A surface that mixes carboxylates with exposed hydrocarbon poses a double problem for a binder: the nonpolar groups must be covered without stranding the neighboring charges away from water or a partner. The TraR/DksA C4-type zinc finger protein from Sulfurovum sp. presented such a surface.

The target sequence was: MLNTKLEKDRLSIKTKLDKELIQTNAQIEELGSFADVVSPESSLGDVISFDPMNKEEVCQRELKRAYIRKRKLLFMLEHLEDISSFLCNVCGKEIAIERLLLMPKAGRCGDCATAS

The starting design, a minibinder of 94 residues, was: EEEEEEEEEEEEEREEQIKTNIQPLAILLRGRAKYVKALQKLIRRLMRAIASGGEGAEEKAERIIKKIAKVERLLAKIAKLFAKRLRRLARLLQ

Predicted complex (target, then binder):
Amino acid sequence: MLNTKLEKDRLSIKTKLDKELIQTNAQIEELGSFADVVSPESSLGDVISFDPMNKEEVCQRELKRAYIRKRKLLFMLEHLEDISSFLCNVCGKEIAIERLLLMPKAGRCGDCATAS
Amino acid sequence: EEEEEEEEEEEEEREEQIKTNIQPLAILLRGRAKYVKALQKLIRRLMRAIASGGEGAEEKAERIIKKIAKVERLLAKIAKLFAKRLRRLARLLQ
């Protein structure tokens, strides 16, 4: 008779977190492929001028954000047993993962937060 | 007030993501131009190697063809990355 609703909510949230983690890992791989394009193998040095393409600030910022996002997602996965932090304290519905990534202690879903 | 601040932070993050997706598109286009120029150079070198017909010409031509294949793979990667970035940008703008 233990708490089937909590297990259902935990599984639903875990599924969403796993999906977000897969997408974040794909983004990190995409940024690695970008690095391959802007820093080609030295074997091509005799036909390509290797002046630095302006790869660096934009892609480095994106990579840092992706790793931060990954760390946050892993932290949420590790703390799923504290399900109350993932549910709106007004309506009981799941708080959107994107909202929790920005505001981990939001406490309310987007609808309840804007309803004032 | 807290909700308005949260919405403002979300909009600022979205706007930053738009800006960070535009710059890589420009970088990929410049890279594409450089690799196209490299292909032109490699094709001219290949033609000269074949025309010379000297000892070792076949081995030189094979090395040049391998470099052409590497550049073509990089161009294909650029096309894939460009398409992914463009789709991401389109989602951010809707």

All structures and changes in affinity described here were computed predictions, and none was checked by experiment. Each step made substitutions in the template, meaning the best design up to that point, and was compared with it. Because substitutions came in groups, their individual effects could only be inferred.

The binder began as two helices. The first ran past the target's Phe34 to a loop bearing Val47 and Ile48, while the second faced the target's Glu30, Asp36, Glu41 and Leu44.

The first step put leucine in place of Ile27 and asparagine in place of Arg85, and predicted affinity was lower. Ile27 had rested against the target's Phe34, and Arg85, on the second helix, had formed salt bridges with the target's Glu30 and Glu62. Short, neutral asparagine could not supply those ion pairs, but the variant had no reliable bound arrangement from which to read a cause.

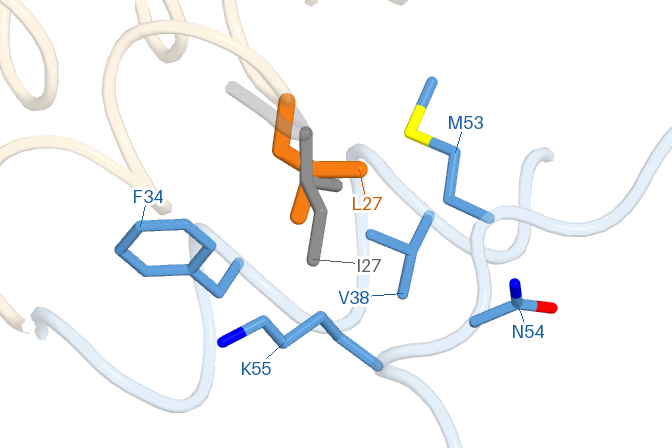
Leucine in place of Ile27 near target Phe34 and Lys55, with the old side chain gray, the new one orange and target residues blue. Here and below, any dashes link polar atoms that lie close in one sampled model; the discussion ignores those that don't recur across predictions.

Serine in place of Glu4, alanine in place of Gly31 and lysine in place of Leu74 gave higher predicted affinity. Position 4 had no steady partner in either form, and Ala31 only grazed the target. Leu74 had made marginal contact beside the target's Asp36 and Glu41, whereas lysine formed salt bridges with both. Placing an amine between two carboxylates was the likeliest source of the gain. All three substitutions entered the template.

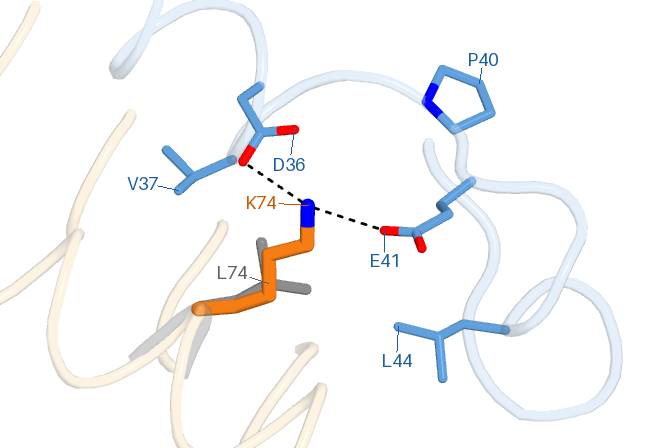
Lysine in place of Leu74, with target Asp36, Val37, Glu41 and Leu44.

Predicted affinity was lower with tyrosine in place of Thr20, tryptophan in place of Tyr35 and glutamine in place of Lys70. Tyr20 scarcely reached the target's Glu62. Trp35 kept a hydrogen bond to the backbone of the target's Val37, but traded packing on that residue for packing on Leu44. Gln70 still hydrogen bonded to the target's Ser43, yet lost the lysine's salt bridge with Glu41 and its packing on Glu41 and Leu44. The amide probably replaced only part of what lysine had done.

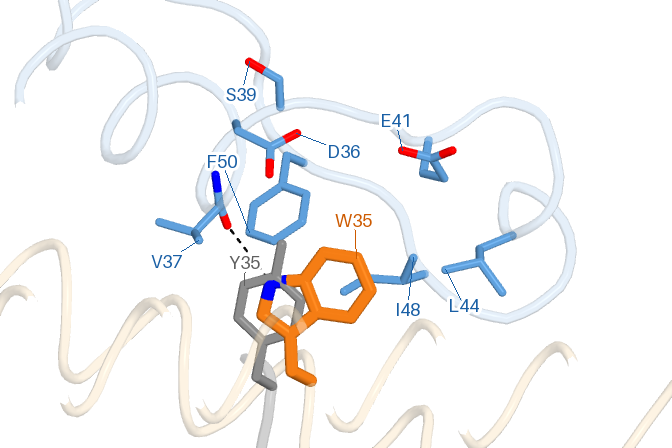
Tryptophan in place of Tyr35, with target Val37, Leu44, Ile48 and Phe50.

Glutamine in place of Arg45 and methionine in place of Arg85 left predicted affinity about the same, and the template was kept. Gln45 gave up a salt bridge and a backbone hydrogen bond with the target's Asp46. Met85 also gave up its ion pairs, but packed against the target's Glu30 and Phe34, while the binder's Lys84 paired with Glu30. Position 85 evidently did not require a positive charge, perhaps because nonpolar contact could compensate.

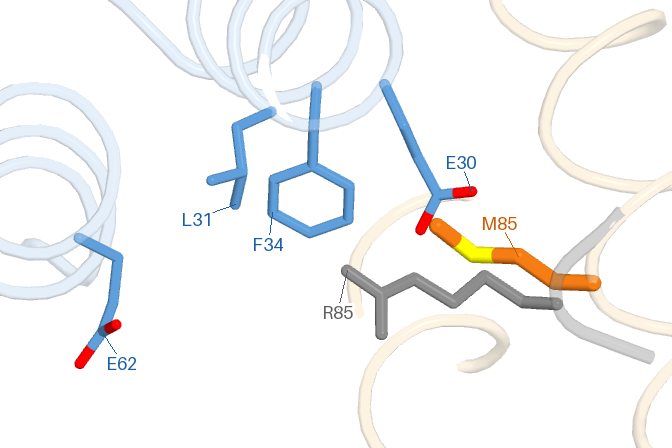
Methionine in place of Arg85, with target Glu30, Leu31, Phe34 and Glu62.

With isoleucine in place of Leu42 and glutamate in place of Arg85, predicted affinity was far lower. Leu42 had packed on the target's Val47, and no dependable complex emerged to show how isoleucine fitted. Charge reversal at 85 was the stronger suspect, since it would bring a carboxylate toward the target's Glu30 and Glu62.

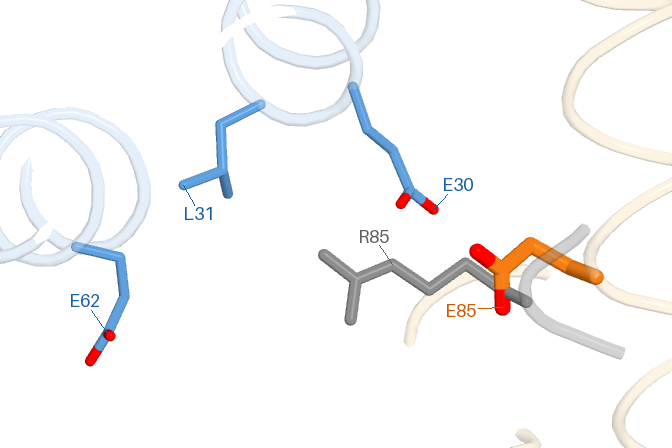
Glutamate in place of Arg85, with target Glu30, Leu31 and Glu62.

The next step, methionine in place of Leu42 and threonine in place of Arg88, yielded lower predicted affinity. Methionine preserved the packing on the target's Val47. Threonine, short and uncharged, lost the arginine's salt bridge with the target's Glu30 and found no other partner. That loss may have explained the decline, even though the binder's Lys84 again engaged Glu30.

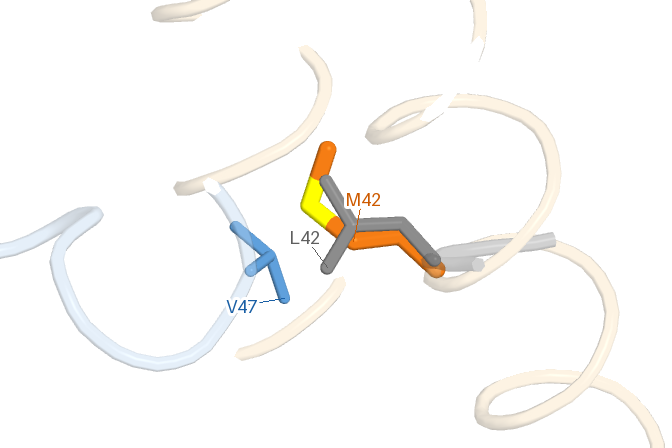
Methionine in place of Leu42, with target Val47.

Leucine in place of Pro24 and phenylalanine in place of Arg85 made predicted affinity higher. Leu24 packed on the target's Phe34 and Val58, as proline had, but restored a backbone NH that could have steadied the first helix. Phe85 exchanged two salt bridges for contact with the same Phe34, covering that ring from the second helix. Farther away, the binder's Glu3 and Glu6 gained contacts near the target's C-terminus. Either substitution might have helped, and both were carried forward.

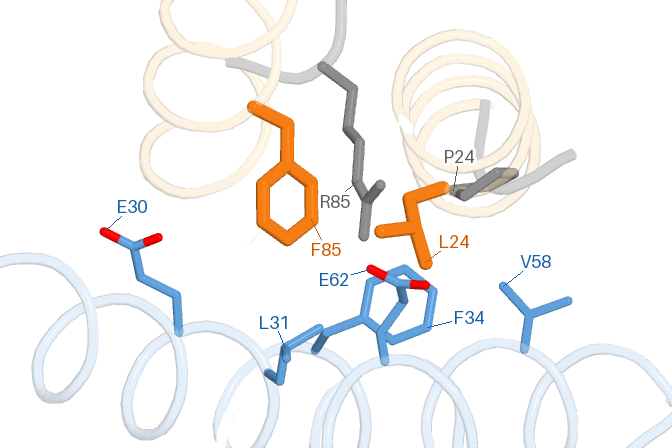
Leucine in place of Pro24 and phenylalanine in place of Arg85, with target Glu30, Phe34, Val58 and Glu62.

Lower predicted affinity followed from glycine in place of Lys74 and phenylalanine in place of Leu81. Phe81 met the same target residues as leucine: Glu30, Ser33 and Phe34. Glycine, by contrast, removed the salt bridges with the target's Asp36 and Glu41. It also tends to loosen helices, so both lost charge pairing and added flexibility were plausible costs.

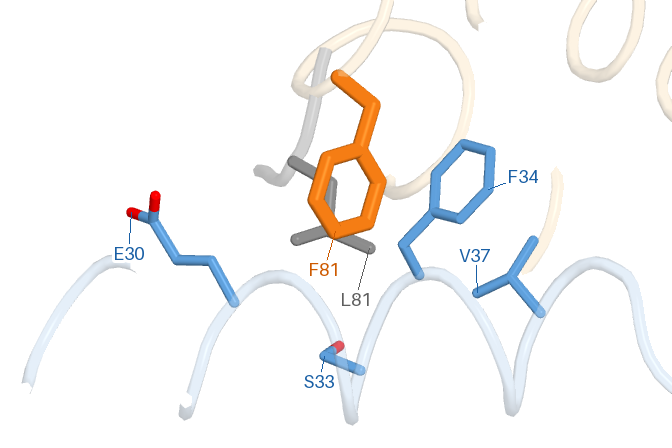
Phenylalanine in place of Leu81, with target Glu30, Ser33, Phe34 and Val37.

When the binder carried tyrosine in place of Thr20, leucine in place of Tyr35 and serine in place of Lys41, its predicted affinity was lower. Tyr20 retained the contacts that threonine now made with the target's Arg61 and Glu62. Leu35, however, lost the hydrogen bond to the backbone of the target's Val37 and most of the packing on Val37, Ile48 and Phe50. Ser41 hardly reached the target's Val47, on which lysine had lain. The smaller side chains probably left this stretch poorly covered.

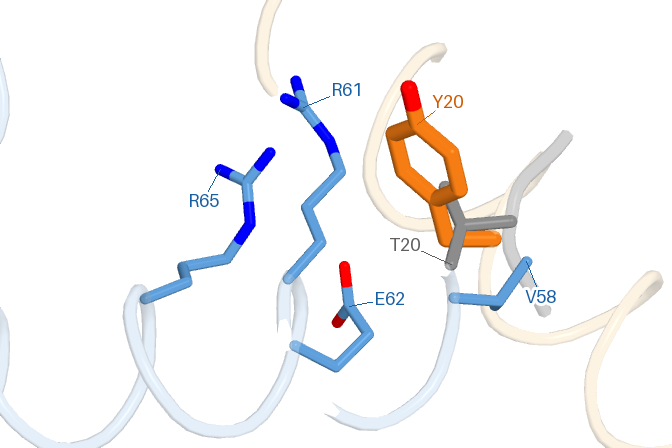
Tyrosine in place of Thr20, with target Val58, Arg61, Glu62 and Arg65.

Predicted affinity was higher with threonine in place of Glu2 and arginine in place of Glu16. Glu2 had lacked a steady partner, and threonine merely brushed the target's Arg108. Glu16 had paired with the target's Arg61; arginine paired instead with Glu62 and packed against Arg65, despite their like charges. Glu62 had lost its ion pair when phenylalanine replaced the binder's Arg85, so supplying another may have helped. This variant became the template.

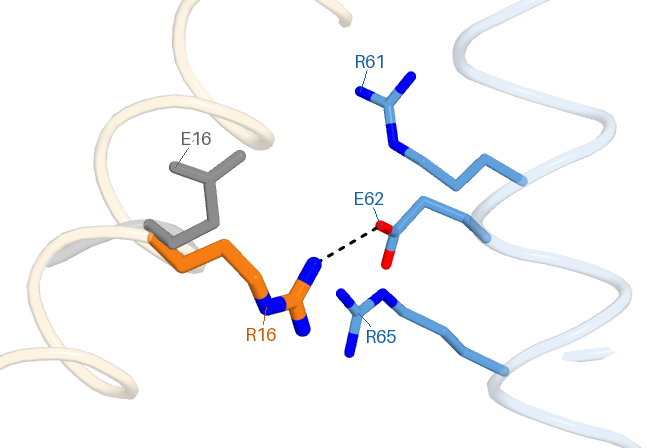
Arginine in place of Glu16, with target Arg61, Glu62 and Arg65.

Tyrosine in place of Leu24 and asparagine in place of Lys74 resulted in lower predicted affinity. Tyrosine kept the packing on the target's Phe34 and Val58 and extended it to Leu31. Asparagine lost both salt bridges, with the target's Asp36 and Glu41, and a hydrogen bond to the Asp36 backbone. The binder's Lys77 also parted from Asp36. As in the glycine variant, the decline was consistent with a need for positive charge at 74.

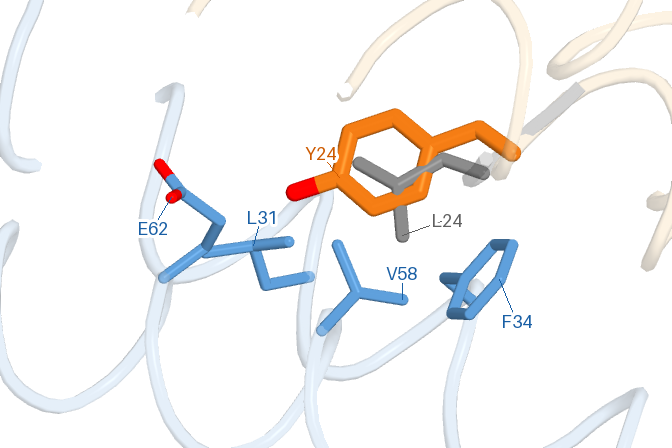
Tyrosine in place of Leu24, with target Leu31, Phe34, Val58 and Glu62.

For phenylalanine in place of Glu13 together with glutamate in place of Leu28, predicted affinity was much lower. Glu13 had packed on the target's Leu102, and Leu28 on its Phe34. The variant could not be placed on the target with confidence. A carboxylate in the nonpolar cluster around Phe34 would be costly to strip of water, although the bulky ring at 13 could also have interfered.

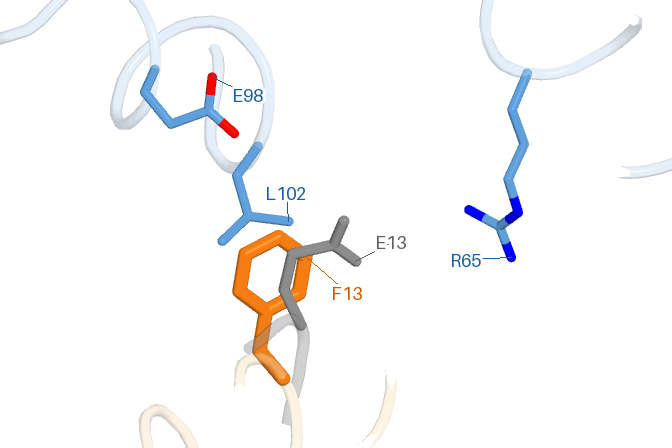
Phenylalanine in place of Glu13, laid onto the template's pose, with target Arg65, Glu98 and Leu102.

There was little change in predicted affinity with leucine in place of Glu9 and isoleucine in place of Leu24, so neither was adopted. Position 9 shifted its packing from the target's Leu102 to Met103. Ile24 met the target's Phe34 and Val58 just as leucine had, although the binder's Phe85 lost contact with Phe34. Either aliphatic isomer appeared acceptable at 24.

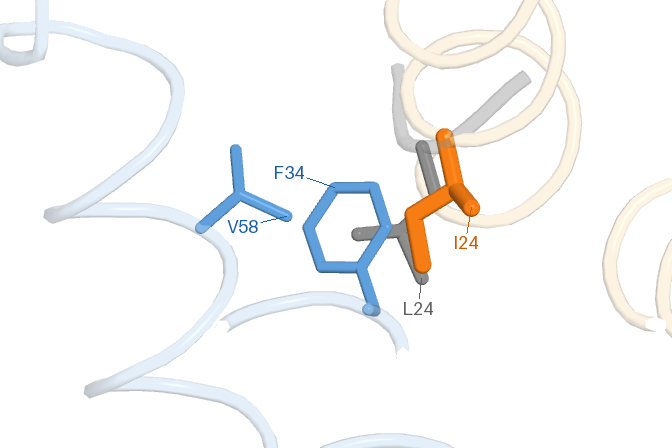
Isoleucine in place of Leu24, with target Phe34 and Val58.

Arginine in place of Glu10 and leucine in place of Phe85 gave a lower predicted affinity. Glu10 had formed a salt bridge with the target's Arg99 and packed on Leu102 and Met103. Arginine held none of these contacts, possibly because Arg99 repelled it. Leu85 only skimmed the target's Phe34, where the larger ring had packed. Two separate parts of the interface had thus lost contact.

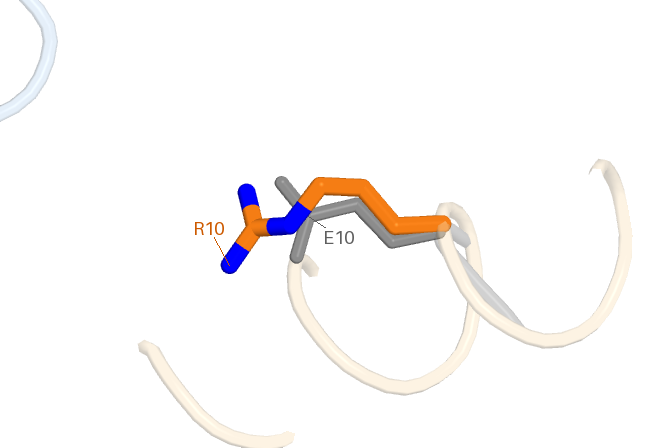
Arginine in place of Glu10, with the template laid onto the new pose and no target residue near enough to be drawn.

With glutamine in place of Glu3 and methionine in place of Ile27, predicted affinity was essentially unchanged, and the template remained. Gln3 kept a hydrogen bond to the target's Ser116 and added one to the backbone of Ala113. Met27, like isoleucine, packed on the target's Phe34 and Lys55. Each replacement seemed to preserve its predecessor's role.

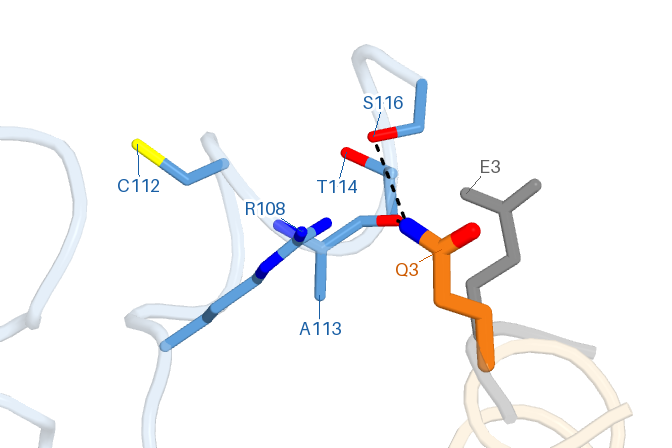
Glutamine in place of Glu3, with target Arg108, Ala113 and Ser116.

Predicted affinity came out lower for aspartate in place of both Glu10 and Glu13. The charges were conserved, but each side chain was one methylene shorter. Asp10 lost the salt bridge with the target's Arg99 and barely reached Leu102, while Asp13 lost its packing on Leu102. Length therefore seemed to matter as well as charge, though aspartate's weaker preference for helices may have contributed.

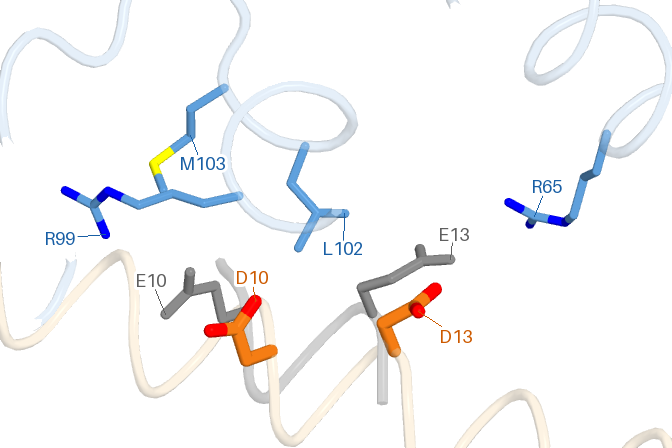
Aspartate in place of Glu10 and Glu13, with target Arg65, Arg99, Leu102 and Met103.

Leucine in place of Glu6 and glutamate in place of Leu42 produced lower predicted affinity. Leu6 packed on the target's Arg99, Leu102 and Met103, but forfeited salt bridges with Arg99 and Arg108, and the binder's Glu9 and Glu13 slipped off Leu102. Glu42 largely lost contact with the target's Val47. Each position had apparently received chemistry better suited to the other.

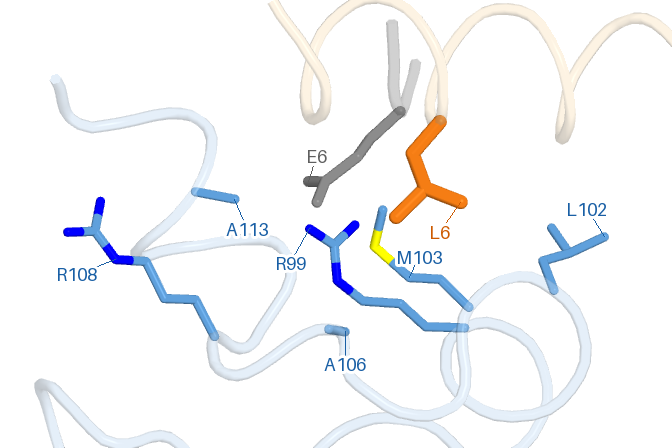
Leucine in place of Glu6, with target Arg99, Leu102, Met103 and Arg108.

The best design overall was the template established in the tenth step. It differed from the start by Thr2, Ser4, Arg16, Leu24, Ala31, Lys74 and Phe85. Its predicted affinity was far higher than the starting design's, and its interface was modelled with confidence.

Its sequence was: ETESEEEEEEEEERERQIKTNIQLLAILLRARAKYVKALQKLIRRLMRAIASGGEGAEEKAERIIKKIAKVERKLAKIAKLFAKFLRRLARLLQ

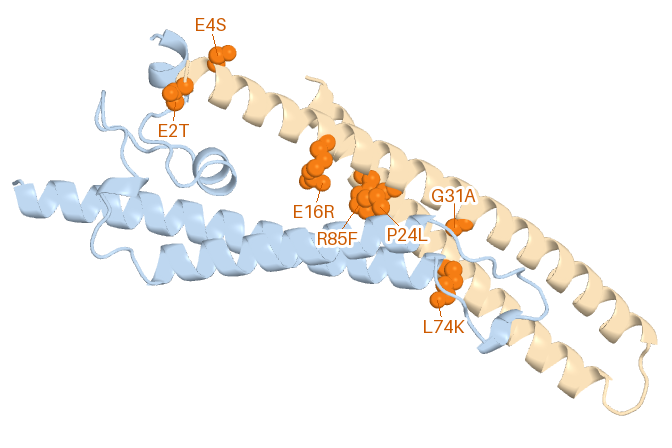
The final complex, with the target pale blue, the binder pale orange and the side chains that differ from the start as orange spheres.

The predictions favored a binder that surrounded the target's Phe34 with nonpolar side chains, aliphatic at binder positions 24, 27, 28 and 81 and aromatic at 85. Along the target's loop, they favored tyrosine at binder position 35 for combined packing and hydrogen bonding, and leucine at 42 against the target's Val47. Long cationic side chains suited the target's acids: the binder's Lys74 for Asp36 and Glu41, Lys70 for Glu41, Arg88 for Glu30 and Arg16 for Glu62. Near the binder's N-terminus the preference reversed, with glutamates at 6, 10 and 13 reaching the target's patch of Arg99, Leu102, Met103 and Arg108.

The predictions argued against shortening those glutamates, removing the charge at binder position 74, or introducing carboxylates at 28, 42 or 85. Although no substitution was tested alone, the favored side chains generally matched the local chemistry of the target and were long enough to reach it.